# Design review: a helical minibinder against Bacteriophage f237 ORF10

The target is Bacteriophage f237 ORF10 from Rheinheimera.

Target sequence: MFSADMLAELKKAKGYSKDAEILEVLPKSTRSIVSEIKSGKRHLTEEQALFIAHECGLNVQWVLVQLAEETAKTEEAKTVWHDLAKKIRRSATAALLAVIVIFGGLNQNSEPSALGV

Starting binder sequence: SEEEDKEILKLLKALVDSDDPDAPEVFLTHLSITYQSAIANGEPSQMSKSSLILQALRGAHAALEERKKKKKKQ

Co-folded model of the target and the binder:
């Protein structure tokens, strides 16, 4: 889950060990919101995702595309967003590629996370 | 809205299928500007997620069309 991975990135970047510490910095968050994001029942808002991108040094545009894929309401829409993300990866600038590699490496023991799984 | 979501899907497919090698970067630029501007202006109730994405897509396609016109003149 991209939103859950973003919470994990925030914890790593800030050195948090507990989810309760997320509540102190993440805008408009509650204990139930964080729990629901971790379980996949809820997604970050754009404001929350942009906050995390800023704090973690992630590429804002990439974060917005990933969130759009995750929050798309139909499988057709998710597929088209996924295809755009793949096109971006093939044509990405060095800065965008660096964000993709760092995010994937930090998330799963140096393996890139699947951009949807 | 459903109408916005349908147009988003149409424009997104056109962007993915575009022959312009810069199409992804043009879209990302418009997306970033649109979202950051909306956040900086607070919480615009009239600017839903669908409206922001649609604005970014429309801006990107307009820019890509302008690039095609310049190439034809040169």
């Amino acid at each position: 889950m991209f939103s859950a991975d973003m919470l994990a990135e925030l914890k790593k970047a800030k050195g948090y060990s507990k989810d309760a510490e997320i509540l102190e910095v993440l805008p408009k968050s509650t204990r139930s919101i964080v729990s629901e994001i971790k379980s996949g029942k809820r997604h970050l808002t754009e404001e929350q995702a942009l906050f995390i991108a800023h704090e973690c040094g992630l590429n804002v545009q990439w974060v917005l595309v990933q969130l759009a894929e995750e929050t798309a309401k139909t499988e057709e829409a998710k597929t088209v967003w996924h295809d755009l993300a793949k096109k971006i990866r093939r044509s990405a600038t060095a800065a965008l590629l660096a964000v993709i590699v760092i995010f994937g490496g930090l998330n799963q023991n140096s393996e890139p996370s699947a951009l949807g799984v | 809205s459903e109408e916005e979501d349908k147009e988003i899907l149409k424009l997104l497919k056109a962007l993915v299928d575009s022959d312009d090698p810069d199409a992804p970067e043009v879209f990302l630029t418009h997306l970033s500007i649109t979202y950051q501007s909306a956040i900086a202006n607070g919480e615009p109730s009239q600017m839903s997620k669908s409206s922001l994405i649609l604005q970014a897509l429309r801006g990107a396609h307009a820019a890509l069309e302008e690039r095609k016109k310049k190439k034809k003149k040169q």

Every structure and every binding outcome below comes from computational prediction; none has been measured in an assay.

## Where helix 2 and helix 1 face the target

The first trial is L28D, in helix 2 of the binder. In the starting design, which is the first incumbent, Leu28 sits against target residues Gln61, Ile88 and Leu96. Predicted verdict for the L28D variant: a badly impaired binder. The incumbent stays. The model no longer places the binder reliably, so no new contacts can be read. A likely reason is that aspartate brings a negative charge to a spot where leucine met mostly nonpolar side chains.

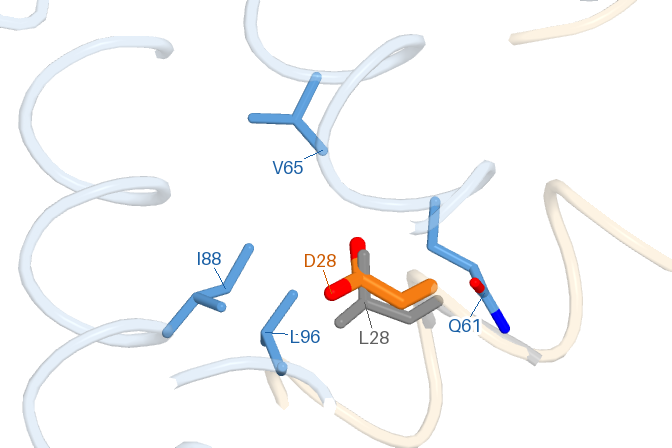
Close-up of L28D laid onto the earlier design's pose, with the old side chain in gray, the new one in orange and target residues Gln61, Val65, Ile88 and Leu96 in blue. Only one of the repeated predictions is pictured each time, with dashes for its possible hydrogen bonds; the text goes by what most predictions agree on, which may be fewer bonds.

The next trial is L15Q, in helix 1. Leu15 rests on target Leu84, and its backbone hydrogen-bonds to target Lys87. Think of L15Q as a neutral edit for predicted binding; the incumbent is kept. Gln15 has only slight contact with Lys87, but the binder's Pro24 now meets Leu84, Leu28 meets Val65, and Thr29 hydrogen-bonds to Gln61. Pro24 gives up Ile88 and Ser32 gives up Gln61. The new contacts may offset the lost ones.

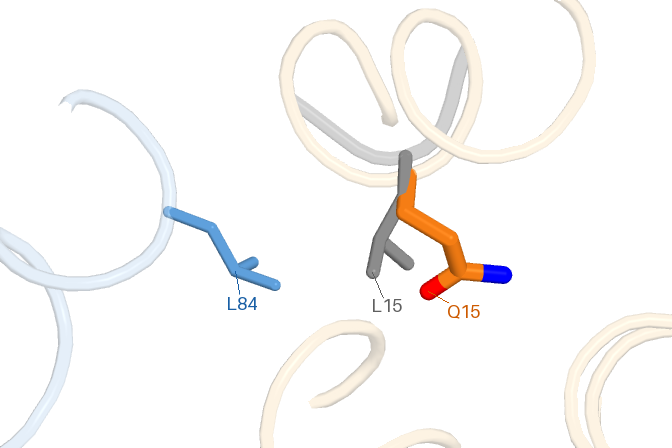
Close-up of L15Q, with target residue Leu84 drawn.

F27M follows, in helix 2. Phe27 lies against target Trp81 and Leu84. Predicted affinity after F27M stands far below that of the incumbent, which remains in place. Again the model gives no dependable placement from which to read contacts. Methionine is nonpolar too, so the likelier loss is the aromatic ring that phenylalanine offers Trp81.

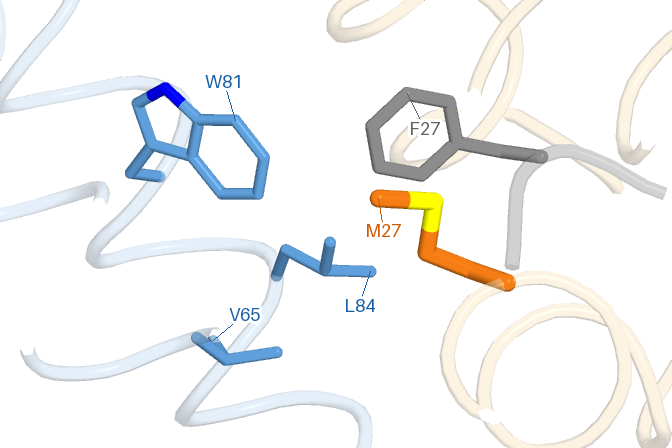
Close-up of F27M, with target residues Val65, Trp81 and Leu84 drawn.

The same position is then tried as F27E, replacing the same phenylalanine and its contacts with target Trp81 and Leu84. This substitution is predicted to render the binder less potent, and the incumbent stands. Glu27 still touches Leu84 but not Trp81. Elsewhere, the backbone hydrogen bonds from the binder's Leu15 and Ser18 to Lys87 disappear, as does Pro24's contact with Ile88. Glutamate, like methionine, lacks an aromatic ring, which may be the shared problem.

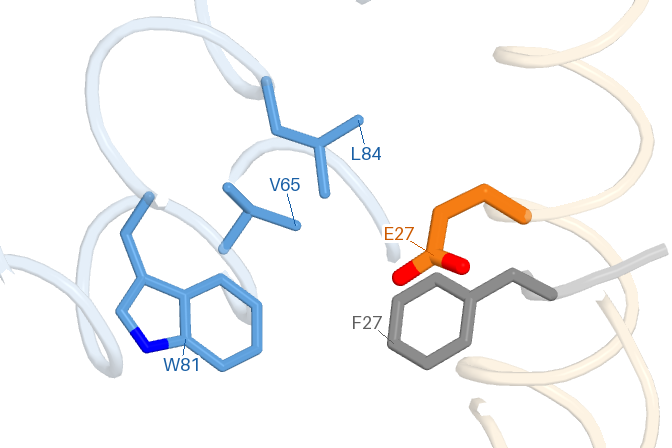
Close-up of F27E, with target residues Val65, Trp81 and Leu84 drawn.

The next substitution is L12H, in helix 1, where Leu12 contacts target Val80 and Trp81. With L12H introduced, the binder's predicted affinity falls steeply, and the incumbent does not change. The predicted complex is too uncertain to show what His12 touches. Histidine is more polar than leucine, which probably suits it poorly to this largely nonpolar pairing.

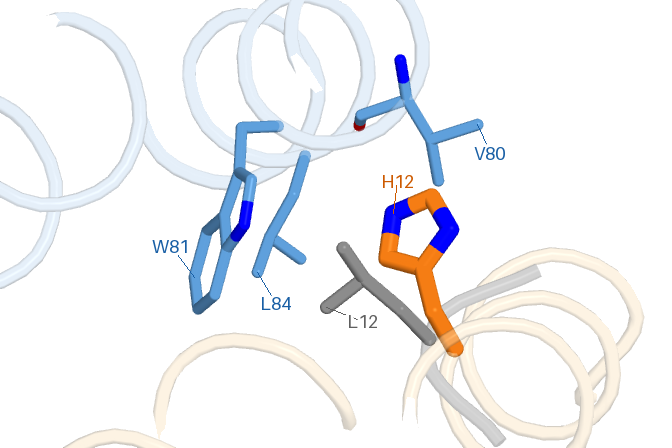
Close-up of L12H laid onto the earlier design's pose, with target residues Val80, Trp81 and Leu84 drawn.

## Combined substitutions along helices 1 and 2

This trial joins E25M, L31D and Y35K, all in helix 2. Glu25 only grazes target Thr93, while Leu31 and Tyr35 both rest on target Leu64. Predicted verdict for the combined variant: an equivalent binder, so the incumbent is retained. Met25 makes fuller contact with Thr93, but Asp31 and Lys35 hold no lasting contact. The pose also shifts: Leu12 reaches Leu84, Pro24 reaches Ser91, and Phe27 trades Trp81 and Leu84 for Gln61, while Ser32 loses Gln61. The shift may compensate for the lost contacts, but the three effects cannot be separated.

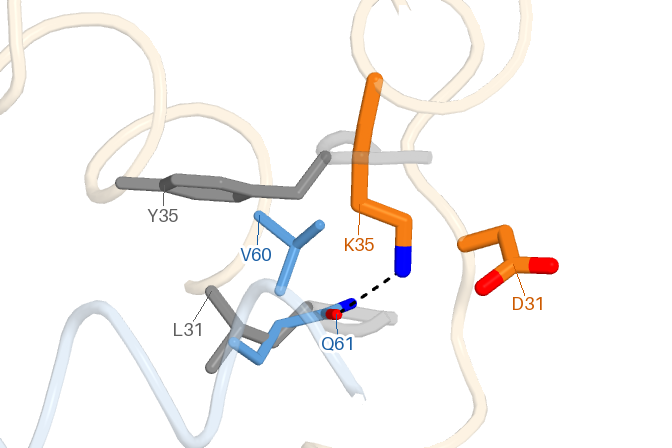
Close-up of L31D and Y35K, with the old binder laid onto the new pose and target residues Val60 and Gln61 drawn.

L9I, D17A and E25P come next. Leu9, in helix 1, contacts target Glu76, Ala77 and Val80; Asp17, also in helix 1, has a slight contact with target Lys87; Glu25, in helix 2, has a similar one with Thr93. Think of this trio as predicted to be neutral for binding, leaving the incumbent as it was. Ile9 keeps Glu76 and Ala77 but not Val80, Ala17 still brushes Lys87, and Pro25 loses its contact. Pro24 also leaves Ile88, and Ser32 leaves Gln61. Isoleucine remains nonpolar, which may be why most of the contact at position 9 survives.

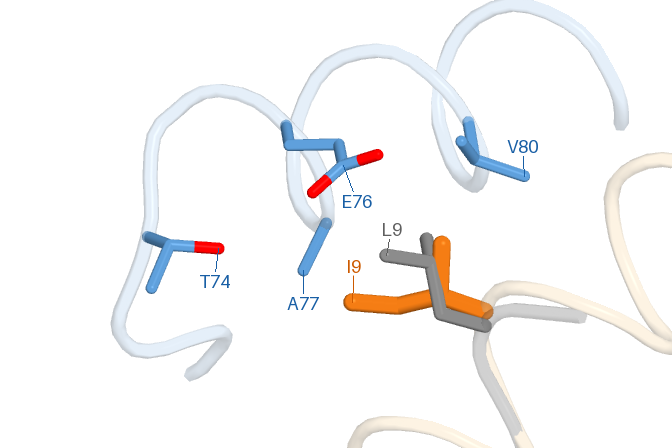
Close-up of L9I, with target residues Thr74, Glu76, Ala77 and Val80 drawn.

Another trial pairs L9I with L12Q and V16S, all in helix 1. Leu9 and Leu12 have the contacts already described; Val16 lies against target Asp83 and Leu84, and its backbone hydrogen-bonds to Lys87. Predicted affinity after the three substitutions stands far below that of the incumbent, which is kept. The model loses a dependable placement, so the new contacts are unknown. L9I also appears in the previous, level trial, so suspicion falls on the polar replacements at 12 and 16, though their shares cannot be told apart.

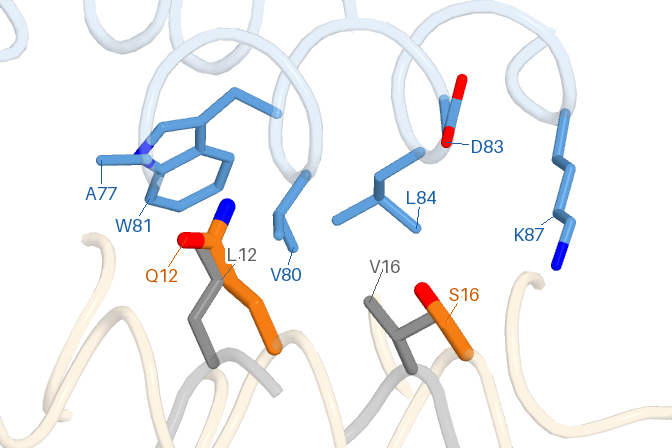
Close-up of L12Q and V16S, with target residues Ala77, Val80, Trp81, Asp83, Leu84 and Lys87 drawn.

## The start of helix 2 and the helix 3 contact

E25D is a single substitution near the start of helix 2, where Glu25 makes only slight contact with target Thr93. It is predicted to render the binder more potent, so E25D is carried forward in a new incumbent. Asp25 lightly touches Ser91 instead, and the binder's Tyr35 moves its contact from Leu64 to Val60. Aspartate keeps the negative charge on a shorter side chain, but these small changes do not clearly explain the gain.

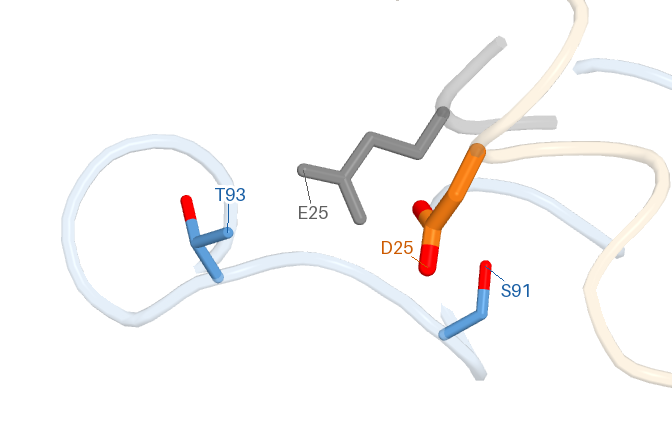
Close-up of E25D, with target residues Ser91 and Thr93 drawn.

K49L is in helix 3. In the incumbent, Lys49 makes a backbone hydrogen bond to target Glu46 and contacts Glu46 and Ala68. With K49L introduced, the binder's predicted affinity rises, and the substitution joins the incumbent. Leu49 keeps the backbone hydrogen bond and both contacts, and adds Leu67; Val16 also gains contact with Lys87. A nonpolar side chain probably suits Ala68 and Leu67 better than a charged one.

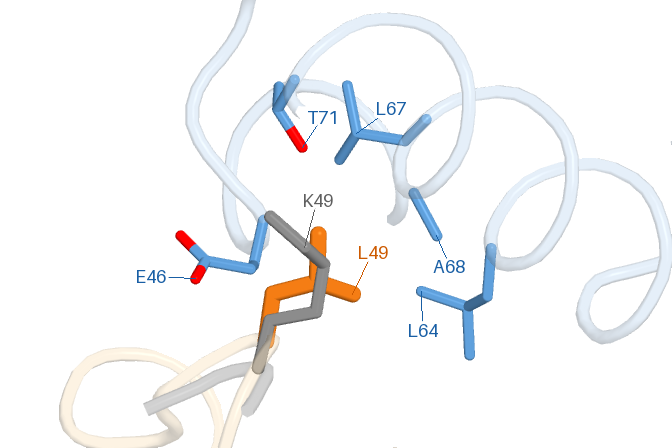
Close-up of K49L, with target residues Glu46, Leu64, Leu67, Ala68 and Thr71 drawn.

K6R is in helix 1, where Lys6 has no lasting contact with the target. Predicted verdict for the K6R variant: an equivalent binder, and the incumbent is unchanged. Arg6 has no lasting contact either. The positive charge is preserved at a position away from the interface, which fits the result.

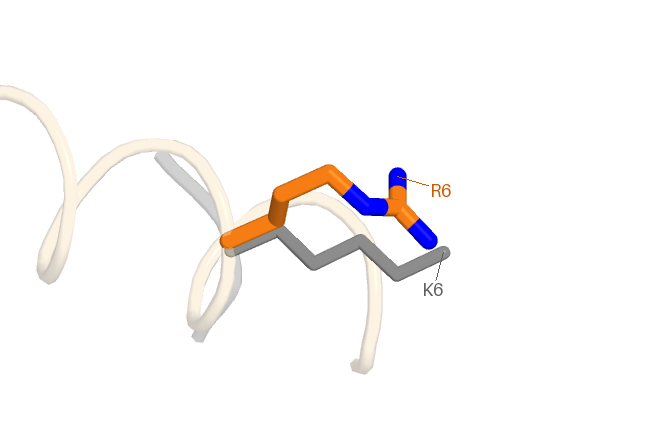
Close-up of K6R, where no target residue is close enough to be drawn.

L52I is in helix 3, where Leu52 only skims target Leu64. Think of L52I as a neutral edit for predicted binding; the incumbent stays. Ile52 loses even that light contact. One nonpolar side chain replaces another here, and there was little contact to lose.

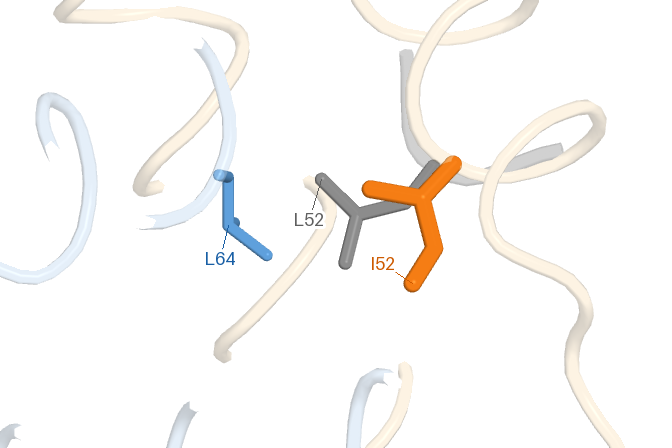
Close-up of L52I, with target residue Leu64 drawn.

## Larger side chains and the helix 2–helix 3 loop

F27W, L31W and L52Y are introduced together. Phe27 meets target Trp81 and Leu84, Leu31 meets Gln61 and Leu64, and Leu52 lightly touches Leu64. Predicted affinity after this trio stands far below that of the incumbent, which is retained. No reliable placement remains for reading contacts. All three new side chains are larger, so crowding is a plausible cause, but the trial does not show which one matters most.

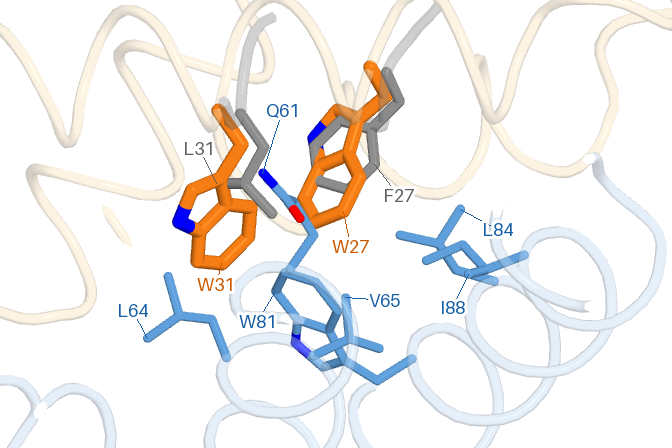
Close-up of F27W and L31W, with target residues Gln61, Leu64, Val65, Trp81, Leu84 and Ile88 drawn.

The next trial combines D25I and S32G in helix 2 with M47I in the loop before helix 3. Asp25 hydrogen-bonds to target Ser91, Ser32 contacts Gln61, and Met47 has slight contact with Glu46 and Leu50. Together they are predicted to render the binder more potent, and all three enter the incumbent. Ile25 and Gly32 keep only light contact with Ser91 and Gln61, while Ile47 settles against Leu50 and Leu49 gains Leu64. The added nonpolar contact around 47 and 49 may help, but no single substitution can be credited.

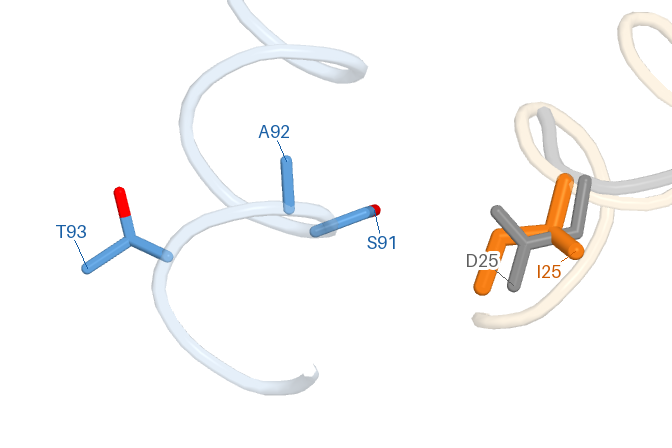
Close-up of D25I, with target residues Ser91, Ala92 and Thr93 drawn.

I25E, I47E and L49F revisit some of these positions. Ile25 lightly touches target Ser91, Ile47 meets Leu50, and Leu49 contacts Glu46, Leu64, Leu67 and Ala68 while its backbone hydrogen-bonds to Glu46. With the trio introduced, the binder's predicted affinity falls, and the incumbent holds. Glu25 gains Thr93, Glu47 loses lasting contact, and Phe49 keeps its neighbors but not the backbone hydrogen bond. Leu12 gains Leu84, Leu15 regains its backbone hydrogen bond to Lys87, and Val16 exchanges Lys87 for Asp83. A charged glutamate is a poor match for Leu50, though the blame may be shared.

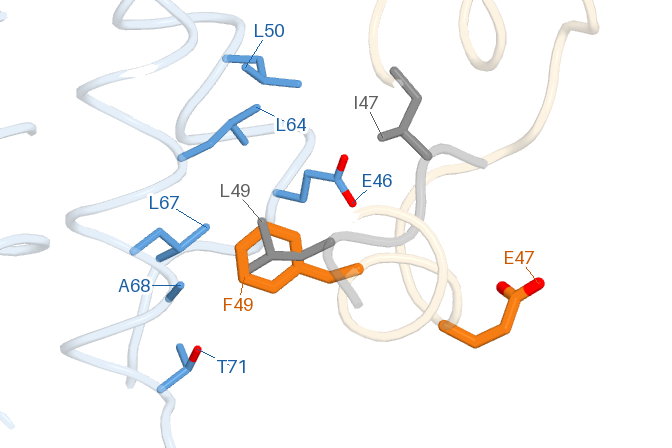
Close-up of I47E and L49F, with target residues Glu46, Leu50, Leu64, Leu67, Ala68 and Thr71 drawn.

## The far end of helix 1 and the center of helix 2

D5Y is near the start of helix 1, where Asp5 forms a salt bridge with target Lys73. Predicted verdict for the D5Y variant: an impaired binder, so the incumbent stays. Tyr5 still touches Lys73 and gains a hydrogen bond to Thr74, while Leu9 loses Glu76. Losing the opposite-charge pairing with Lys73 is the likely cost.

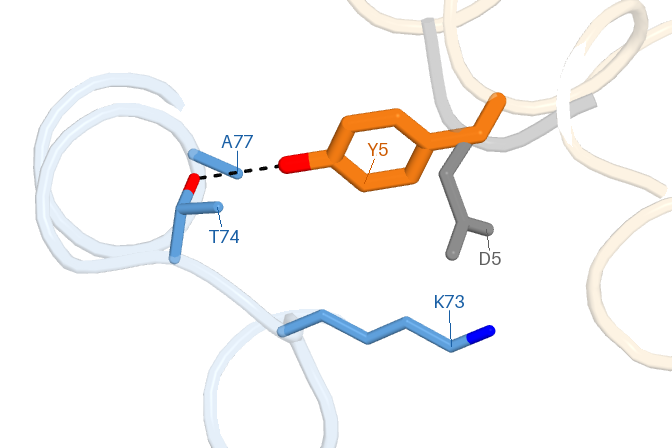
Close-up of D5Y, with target residues Lys73, Thr74 and Ala77 drawn.

L31M is in helix 2, where Leu31 contacts target Gln61 and Leu64. Think of L31M as a downgrade to predicted binding; the incumbent is kept. Met31 touches the same two residues. Leu52 gains Leu64, but Ile47 loses Leu50. The contacts at position 31 do not explain the drop; the loss at 47 may contribute.

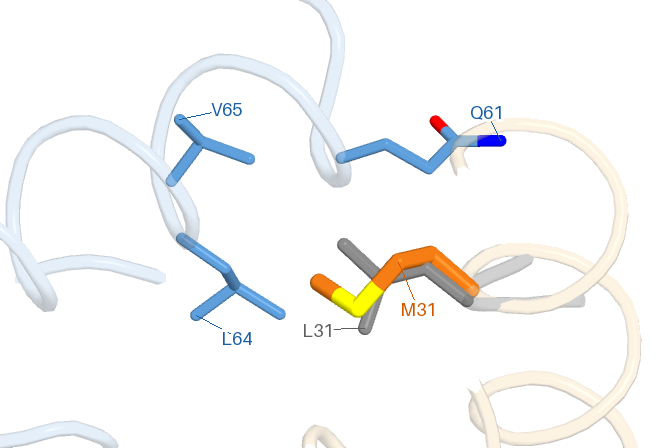
Close-up of L31M, with target residues Gln61, Leu64 and Val65 drawn.

The best design overall is therefore the incumbent carrying E25I, S32G, M47I and K49L relative to the start. It is predicted to bind far better than the starting design.

Final binder sequence: SEEEDKEILKLLKALVDSDDPDAPIVFLTHLGITYQSAIANGEPSQISLSSLILQALRGAHAALEERKKKKKKQ

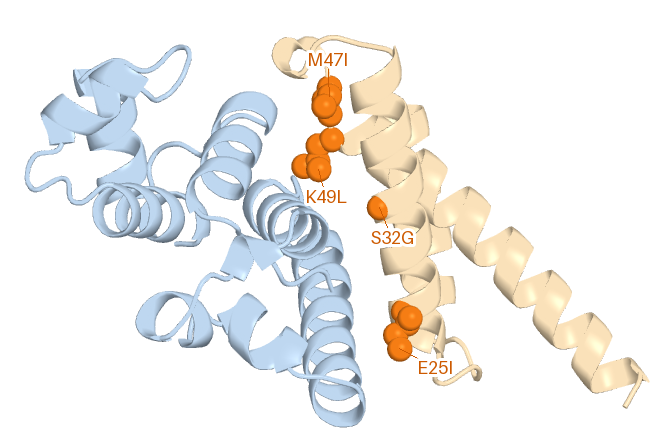
The whole final complex, with the target in pale blue, the binder in pale orange and the side chains that differ from the start as orange spheres.

## What this target wants from a binder

The predictions favor a nonpolar binder face against the target's helices. Phe27 is central: it meets target Trp81 and Leu84, and neither methionine nor glutamate replaces it well. Tryptophan there also appears in a failed prediction, but alongside two other enlargements. Leu12, against Val80 and Trp81, and Leu28, against Ile88, are best kept nonpolar; histidine at 12 and aspartate at 28 are each predicted to be very costly.

Position 49 favors leucine over lysine, beside Leu64, Leu67 and Ala68. Isoleucine at 47, against Leu50, belongs to an improved combination, and glutamate there to a weaker one, so that preference is likely but not isolated. Leucine is the safer choice at 31, although aspartate is tolerated within one combination whose pose shifts.

Charge is useful at the edge: Asp5 pairs with target Lys73 and is worth keeping. Lys13 pairs with target Glu76 but is never varied, so its value is untested.

Some positions are forgiving. Leu15 accepts glutamine, Leu52 accepts isoleucine, and Lys6 accepts arginine with little predicted change; isoleucine at 9 is tolerated in one combination. Position 25 is harder to read: aspartate improves on glutamate, and isoleucine arrives within a further improvement, yet the contacts there stay slight.

Above all, the predictions advise against placing charged or polar groups at 12, 27 or 28, and against enlarging several buried side chains at once.